The target was a cysteine methyltransferase from Bacillota.

Target sequence: MTRRELAELCLAFPDSYEDAPFHDPNWTVIRHRSNRKCFAMIYERSGNLCINLKCDPMRADFLCKVYEGIDPGYHMNKQHWITVIPDSDVPLDELYDILRESYERTRTHPRRAKKEEGEAT

Starting minibinder sequence: NNNGSKFSSKEFFESPEFKEFRKKRLELIKRMADLRAKGEVDPSIEKRYEELRALQEEVLKKFPIDLLDAFIDDAKEELEKYRKWKAQ

Modelled complex:
Amino acid sequence: MTRRELAELCLAFPDSYEDAPFHDPNWTVIRHRSNRKCFAMIYERSGNLCINLKCDPMRADFLCKVYEGIDPGYHMNKQHWITVIPDSDVPLDELYDILRESYERTRTHPRRAKKEEGEAT
Amino acid sequence: NNNGSKFSSKEFFESPEFKEFRKKRLELIKRMADLRAKGEVDPSIEKRYEELRALQEEVLKKFPIDLLDAFIDDAKEELEKYRKWKAQ
Repeated sequence: MTRRELAELCLAFPDSYEDAPFHDPNWTVIRHRSNRKCFAMIYERSGNLCINLKCDPMRADFLCKVYEGIDPGYHMNKQHWITVIPDSDVPLDELYDILRESYERTRTHPRRAKKEEGEAT
Repeated sequence: NNNGSKFSSKEFFESPEFKEFRKKRLELIKRMADLRAKGEVDPSIEKRYEELRALQEEVLKKFPIDLLDAFIDDAKEELEKYRKWKAQ
């Protein structure tokens, strides 16, 4: 899987955009447009394409034990974030499930702050 | 936005300001989880969270990047869980 392909998987989620927070090009973050929160961080490390994803702490602990391609989150809170290597023993459908969880845990719930009339035209 | 164009990821992640923030965040998150597991209350938790927010502001003064929400939100979530559990 290429870096661009991984970024496009993330960008397929609604209300998402790509950002470059640093001068060096190695880090790409994917954010929610509505709250600017990051749900994926894509980088290369030690010859591997990596993605940091937010995860339930118990699921994170389980995934790190089961998969060789999943470690505690690099530079992140290791209880809530994991690092996934897409080109590893992690099945693609598992990667999609983890990515979806990260997206849902970071998005704004749509109960409020609705623009009730701003789109009248 | 070109905020991140002025400094590298290495400068940020290796900065003493971010390292101190990261350390305090981890300590606070672990403490709150331990307290809930033991059924104990620590009255200093709220003050320690305010101190963590102050450290976040110091990091932002030096590194005005829109990335620190990914680091502070975990502590906020654990604080909300701790508050709800304590209020039972």

All structures and binding outcomes described here were predicted by computation rather than measured.

When E78S was introduced into the starting binder, which served as the baseline, predicted binding was weakened. In helix 4, E78 had lain against target H80 and formed a hydrogen bond with it. The mutant could not be placed reliably on the target, but serine was probably too short to keep these interactions.

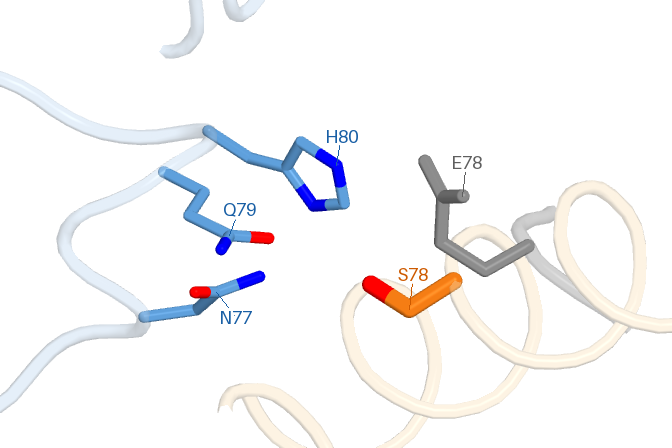
E78S is shown with the old side chain in gray, the new one in orange, and target N77, Q79 and H80 in blue. Dashes in these pictures mark polar contacts in a single prediction; the text follows the consensus of the predictions, so the two can differ.

The outcome of F12I was a large loss of predicted binding. F12, in binder helix 1, had packed against F22 in a target loop. No dependable model of the mutant complex emerged, although isoleucine, which branches next to the backbone, was plausibly a poor substitute for a flat ring.

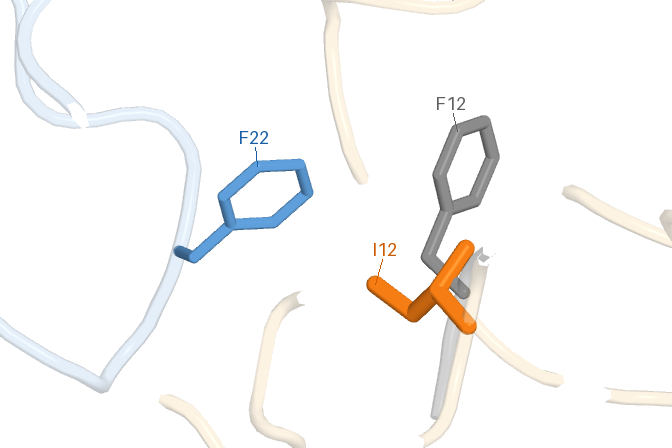
F12I is shown beside target F22.

With E78N, the computed verdict for binding was impairment. Asparagine can form hydrogen bonds, but it is uncharged and one methylene shorter than glutamate. Its contacts were uncertain, yet the serine and asparagine mutants together suggested that engaging target H80 required the reach of glutamate, its charge, or both.

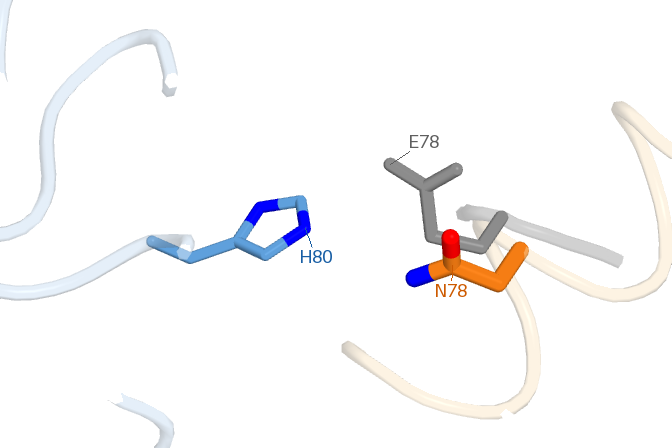
E78N is shown beside target H80.

F12L appeared to impair predicted binding, though less severely than F12I. Again the bound arrangement was unresolved. Since leucine is also nonpolar, hydrophobicity alone seemed insufficient opposite target F22, and shape probably mattered. The starting binder remained the baseline.

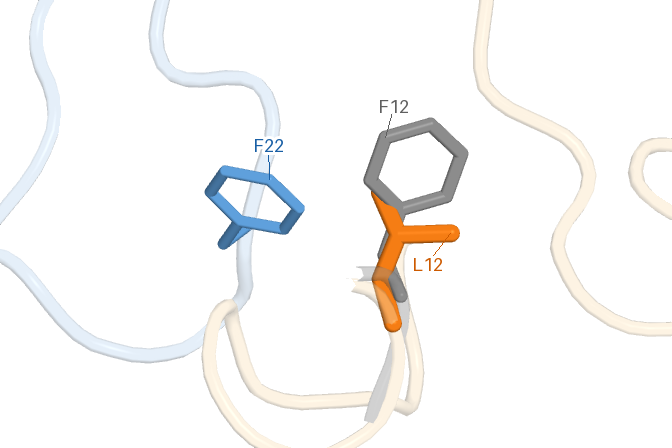
F12L is shown with target F22.

As far as predicted binding went, L26N was highly beneficial. L26, in binder helix 2, had made no consistent contact with the target, whereas asparagine formed a hydrogen bond to target N77. Binder R22 also ceased to lie near the like charge of target K78. Both the pairing of two amides and the relief of repulsion may have contributed. This mutant became the baseline.

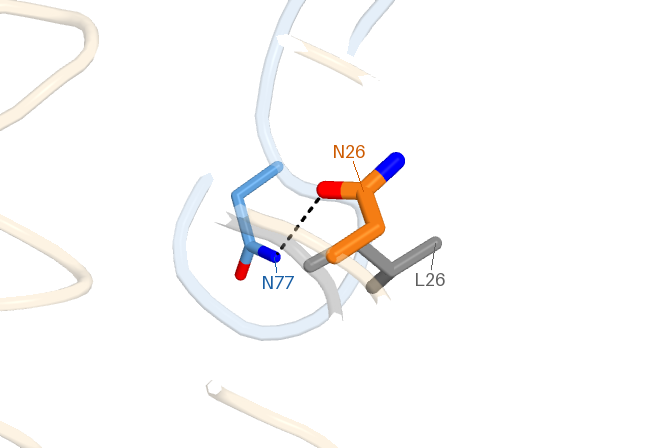
L26N is shown with target N77.

When A33M was added, modelled binding improved. A33, farther along binder helix 2, had not engaged the target, but the longer methionine reached target P57 and Q79. Binder R22 and R25 also gained contacts around target H75 and M76, while binder N26 lost its hydrogen bond to target N77. The added packing presumably outweighed that loss, and A33M was retained.

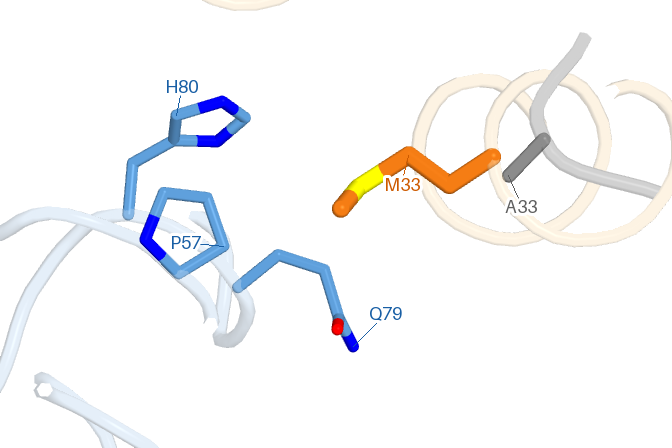
A33M is shown with target P57, Q79 and H80.

The outcome of R22E+I29V, both in helix 2, was a gain in predicted binding. Binder E22 formed a hydrogen bond to target H75, as arginine had, but no longer packed against it; binder F18 now did so. The smaller V29 kept its contact with target N77 and gave up target Q79. An acid may have suited a target loop bearing K78 better than a base did, but neither mutation was tested alone. Both entered the baseline.

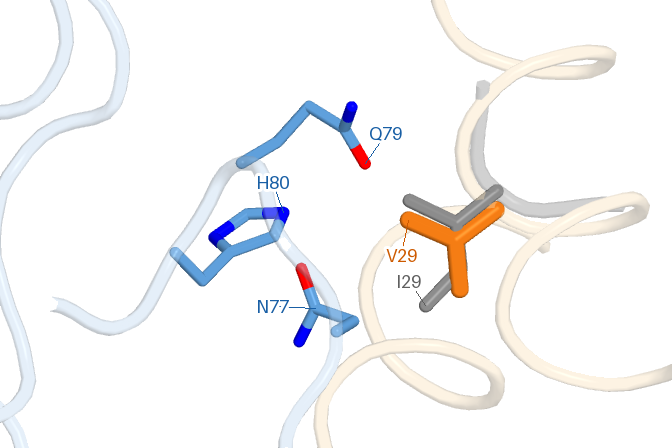
I29V is shown with target N77, Q79 and H80.

For R25A, the computed verdict was improved binding. R25, in binder helix 2, had bonded to the backbone of target H75 and rested against M76 and N77, whereas alanine only grazed N77. Its neighbour N26, however, now formed hydrogen bonds to target N77 and the backbone of K78. Elsewhere, binder E22 exchanged its hydrogen bond to target H75 for packing, and binder D66 and L67 lost contacts with target R36 and P21, respectively. Removing the bulky arginine perhaps let N26 settle against the target loop, so a side chain rich in contacts was not necessarily an asset. R25A was carried forward.

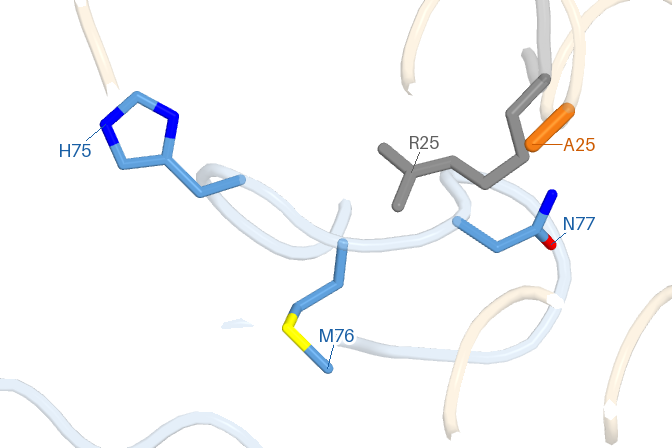
R25A is shown with target H75, M76 and N77.

M33K appeared to have no real effect on predicted binding. Lysine still lay against target Q79, probably through the hydrocarbon part of its side chain, but lacked the contact that methionine had made with target P57. That contact therefore seemed dispensable. The baseline kept M33.

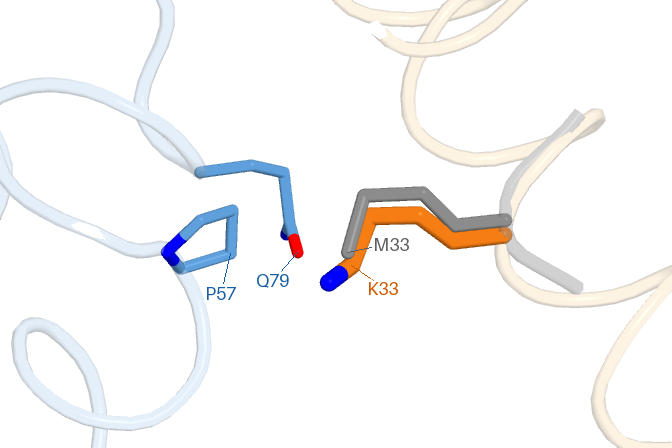
M33K is shown with target P57 and Q79.

In terms of modelled binding, E22Q+D74T was detrimental. Binder Q22 stayed against target H75 and added a hydrogen bond to its backbone. In helix 4, T74 preserved the contacts with target N77, H80 and W81 but lost the salt bridge to target K54. Among other shifts, binder N26 lost its bond to the backbone of target K78. The missing salt bridge was a plausible cause, although each mutation removed a negative charge and their effects could not be separated. Neither was kept.

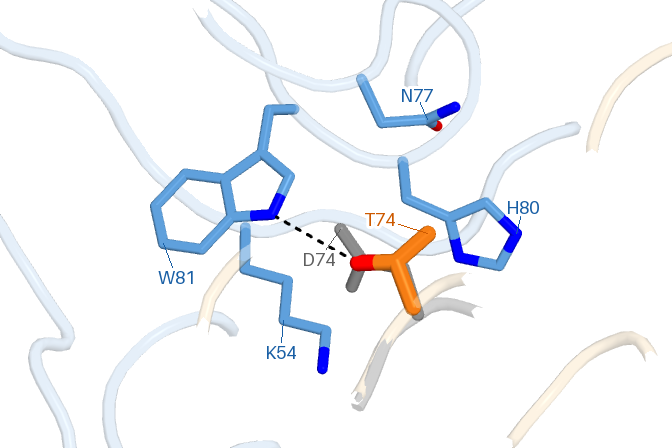
D74T is shown with target K54, N77, H80 and W81.

When D66A was introduced into the baseline, predicted binding was left essentially unchanged. This binder loop residue lost its salt bridge and packing with target R31, but the hydrogen bond from its backbone to R31 survived. Exposed salt bridges often contribute little because water competes for both charges, which may have been the case here. D66 was left in place.

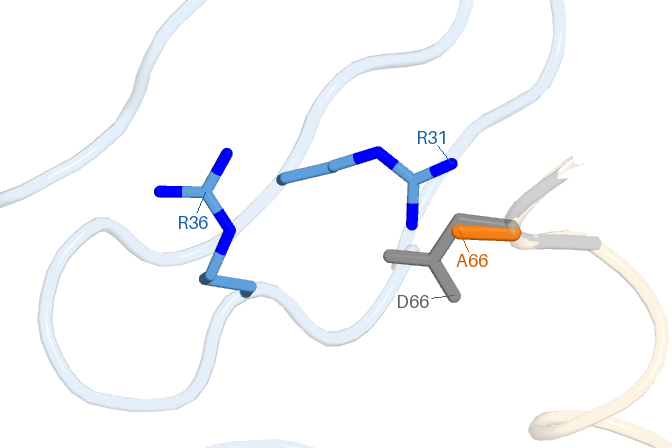
D66A is shown with target R31 and R36.

The outcome of F12Y+F13Y was no real change in computed binding. In binder helix 1, Y12 still met target F22, and Y13 still met target F22, W27 and H75. Binder F7 lost its packing with target F22, as did binder F18 and E22 with target H75. Preserving the aromatic rings apparently sufficed, but the added hydroxyls brought no net advantage, and the pair was not adopted.

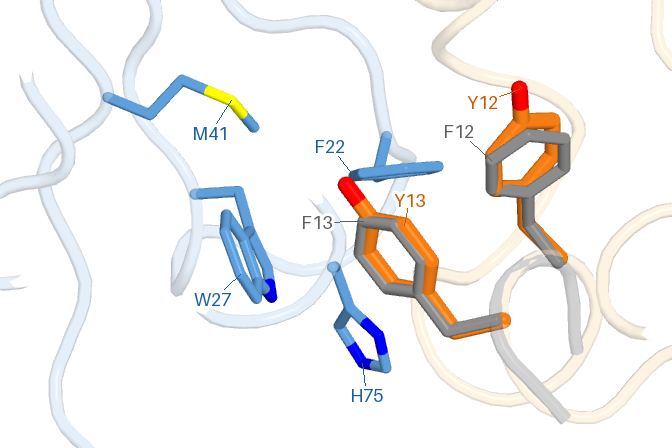
F12Y+F13Y is shown with target F22, W27, M41 and H75.

For A54K+L60K, the predicted verdict was no appreciable change in binding. Both positions lay in binder helix 3 and had no lasting contact with the target before or after mutation. Contacts shifted elsewhere: for example, binder V29 gained target Q79 while binder D66 lost its backbone hydrogen bond and packing with target R31. Lying outside the interface probably made the new charges tolerable. The baseline was unaltered.

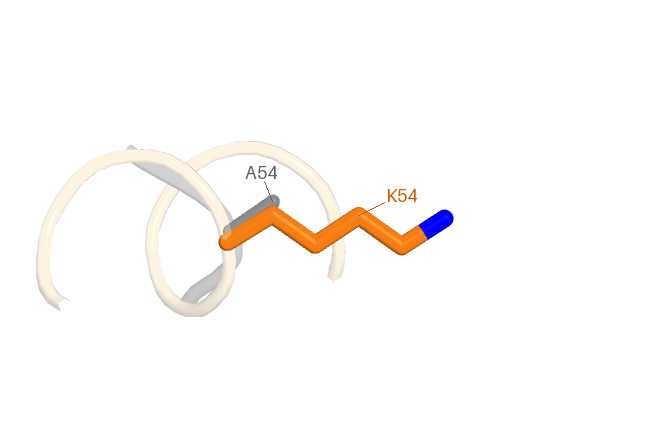
A54K is shown on the binder, with no target residue near enough to be drawn.

S5E appeared to make little difference to modelled binding. S5, in the binder's N-terminal loop, had touched target F22, whereas glutamate found no regular partner. Binder F18 also lost contact with target H75. Both contacts thus seemed peripheral, and the mutation was set aside.

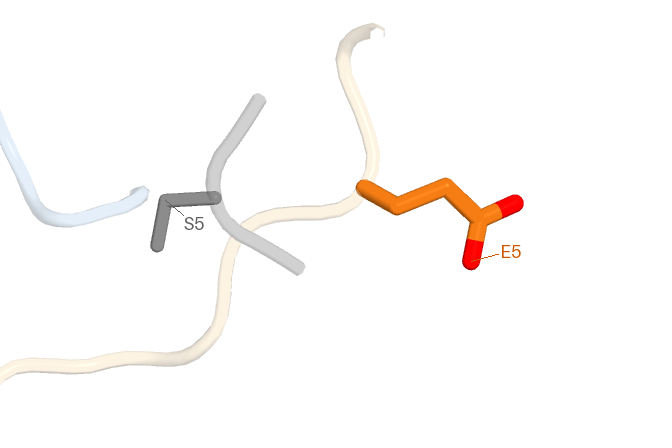
S5E is shown with the old binder superimposed on the new pose and no target residue near enough to be drawn.

As far as predicted binding went, F12M was neutral. Methionine packed against target F22 as phenylalanine had, and binder S8, D66 and L67 gained contacts with target D24, R36 and M41, respectively. A flexible, unbranched chain may have followed the target ring better than leucine or isoleucine could. Those residues, however, had been tested in the starting binder, and this baseline may simply have been more forgiving. F12 was retained.

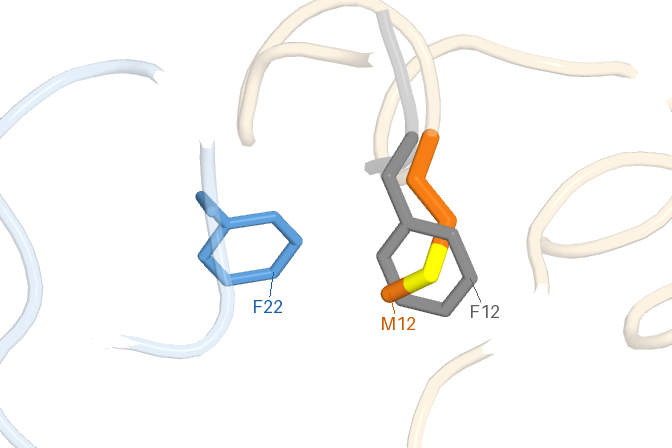
F12M is shown beside target F22.

When V29D was introduced, expected binding stayed about the same. Aspartate maintained the packing against target N77 and added hydrogen bonds to target N77 and H80, but binder N26 lost its own bond to N77. The new bonds may have been offset by that loss and by the cost of partly burying a charge. The baseline kept V29.

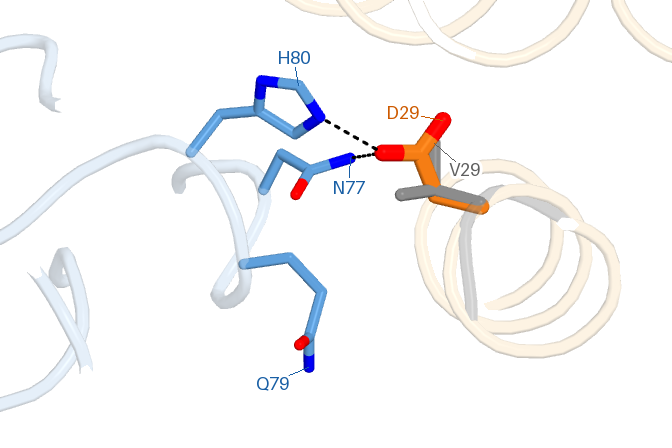
V29D is shown with target N77, Q79 and H80.

The outcome of D74H was a loss of predicted binding. Histidine packed against target K54, N77, H80 and W81 and kept the hydrogen bond to W81, but the salt bridge to K54 disappeared. Binder E77 also lost its salt bridge to target R105 and its contact with H80, and binder V29 parted from target N77. Together with E22Q+D74T, this suggested that a compact acid at position 74 mattered more than extra packing. D74H was discarded.

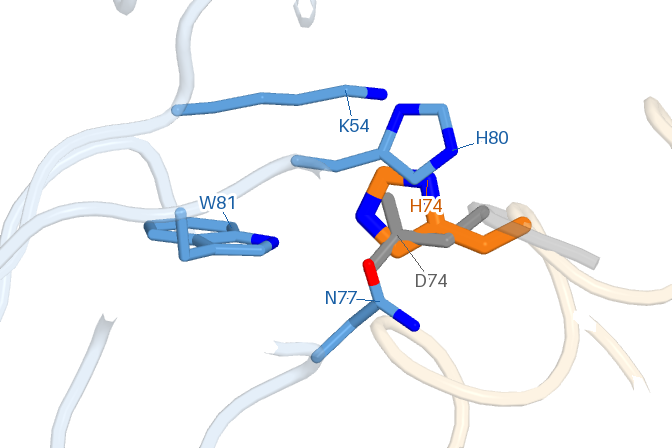
D74H is shown with target K54, N77, H80 and W81.

The best design overall was R22E+R25A+L26N+I29V+A33M, which was predicted to bind far better than the starting binder and had a confidently modelled interface.

Final minibinder sequence: NNNGSKFSSKEFFESPEFKEFEKKANELVKRMMDLRAKGEVDPSIEKRYEELRALQEEVLKKFPIDLLDAFIDDAKEELEKYRKWKAQ

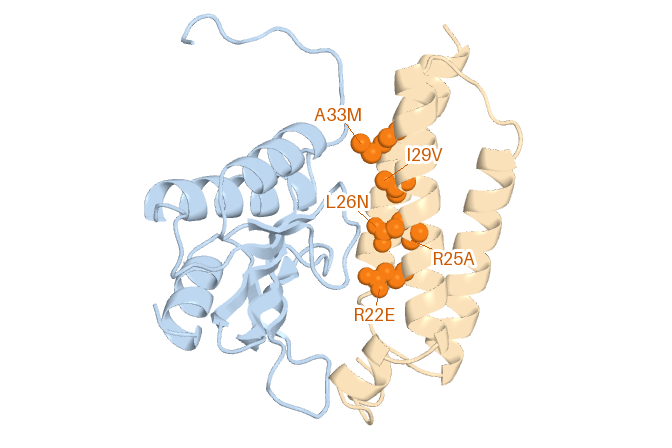
The whole final complex is shown with the target in pale blue, the binder in pale orange, and side chains that differ from the start as orange spheres.

The predictions favored a binder that combined aromatic packing, a close fit to a polar loop, and well-placed acids. In helix 1, rings at positions 12 and 13 covered the target patch formed by F22, W27 and H75. Tyrosines at both positions, or methionine at 12, were tolerated in the improved binder. In helix 2, facing target residues 75 to 80, the preferred combination was a small residue at 25, a hydrogen-bonding asparagine at 26 and a long side chain at 33, with E22 and V29 supported as a pair. In helix 4, binder D74 and E78 supplied acids for target K54 and H80. Binder D73 and E77 formed further salt bridges, although neither was varied.

Binder positions 5, 54, 60 and 66 accepted the substitutions tried with little predicted effect. The choices to avoid, according to the predictions, were branched aliphatic residues at 12, arginine at 25, leucine at 26, loss of the acid at 74, and short neutral side chains at 78.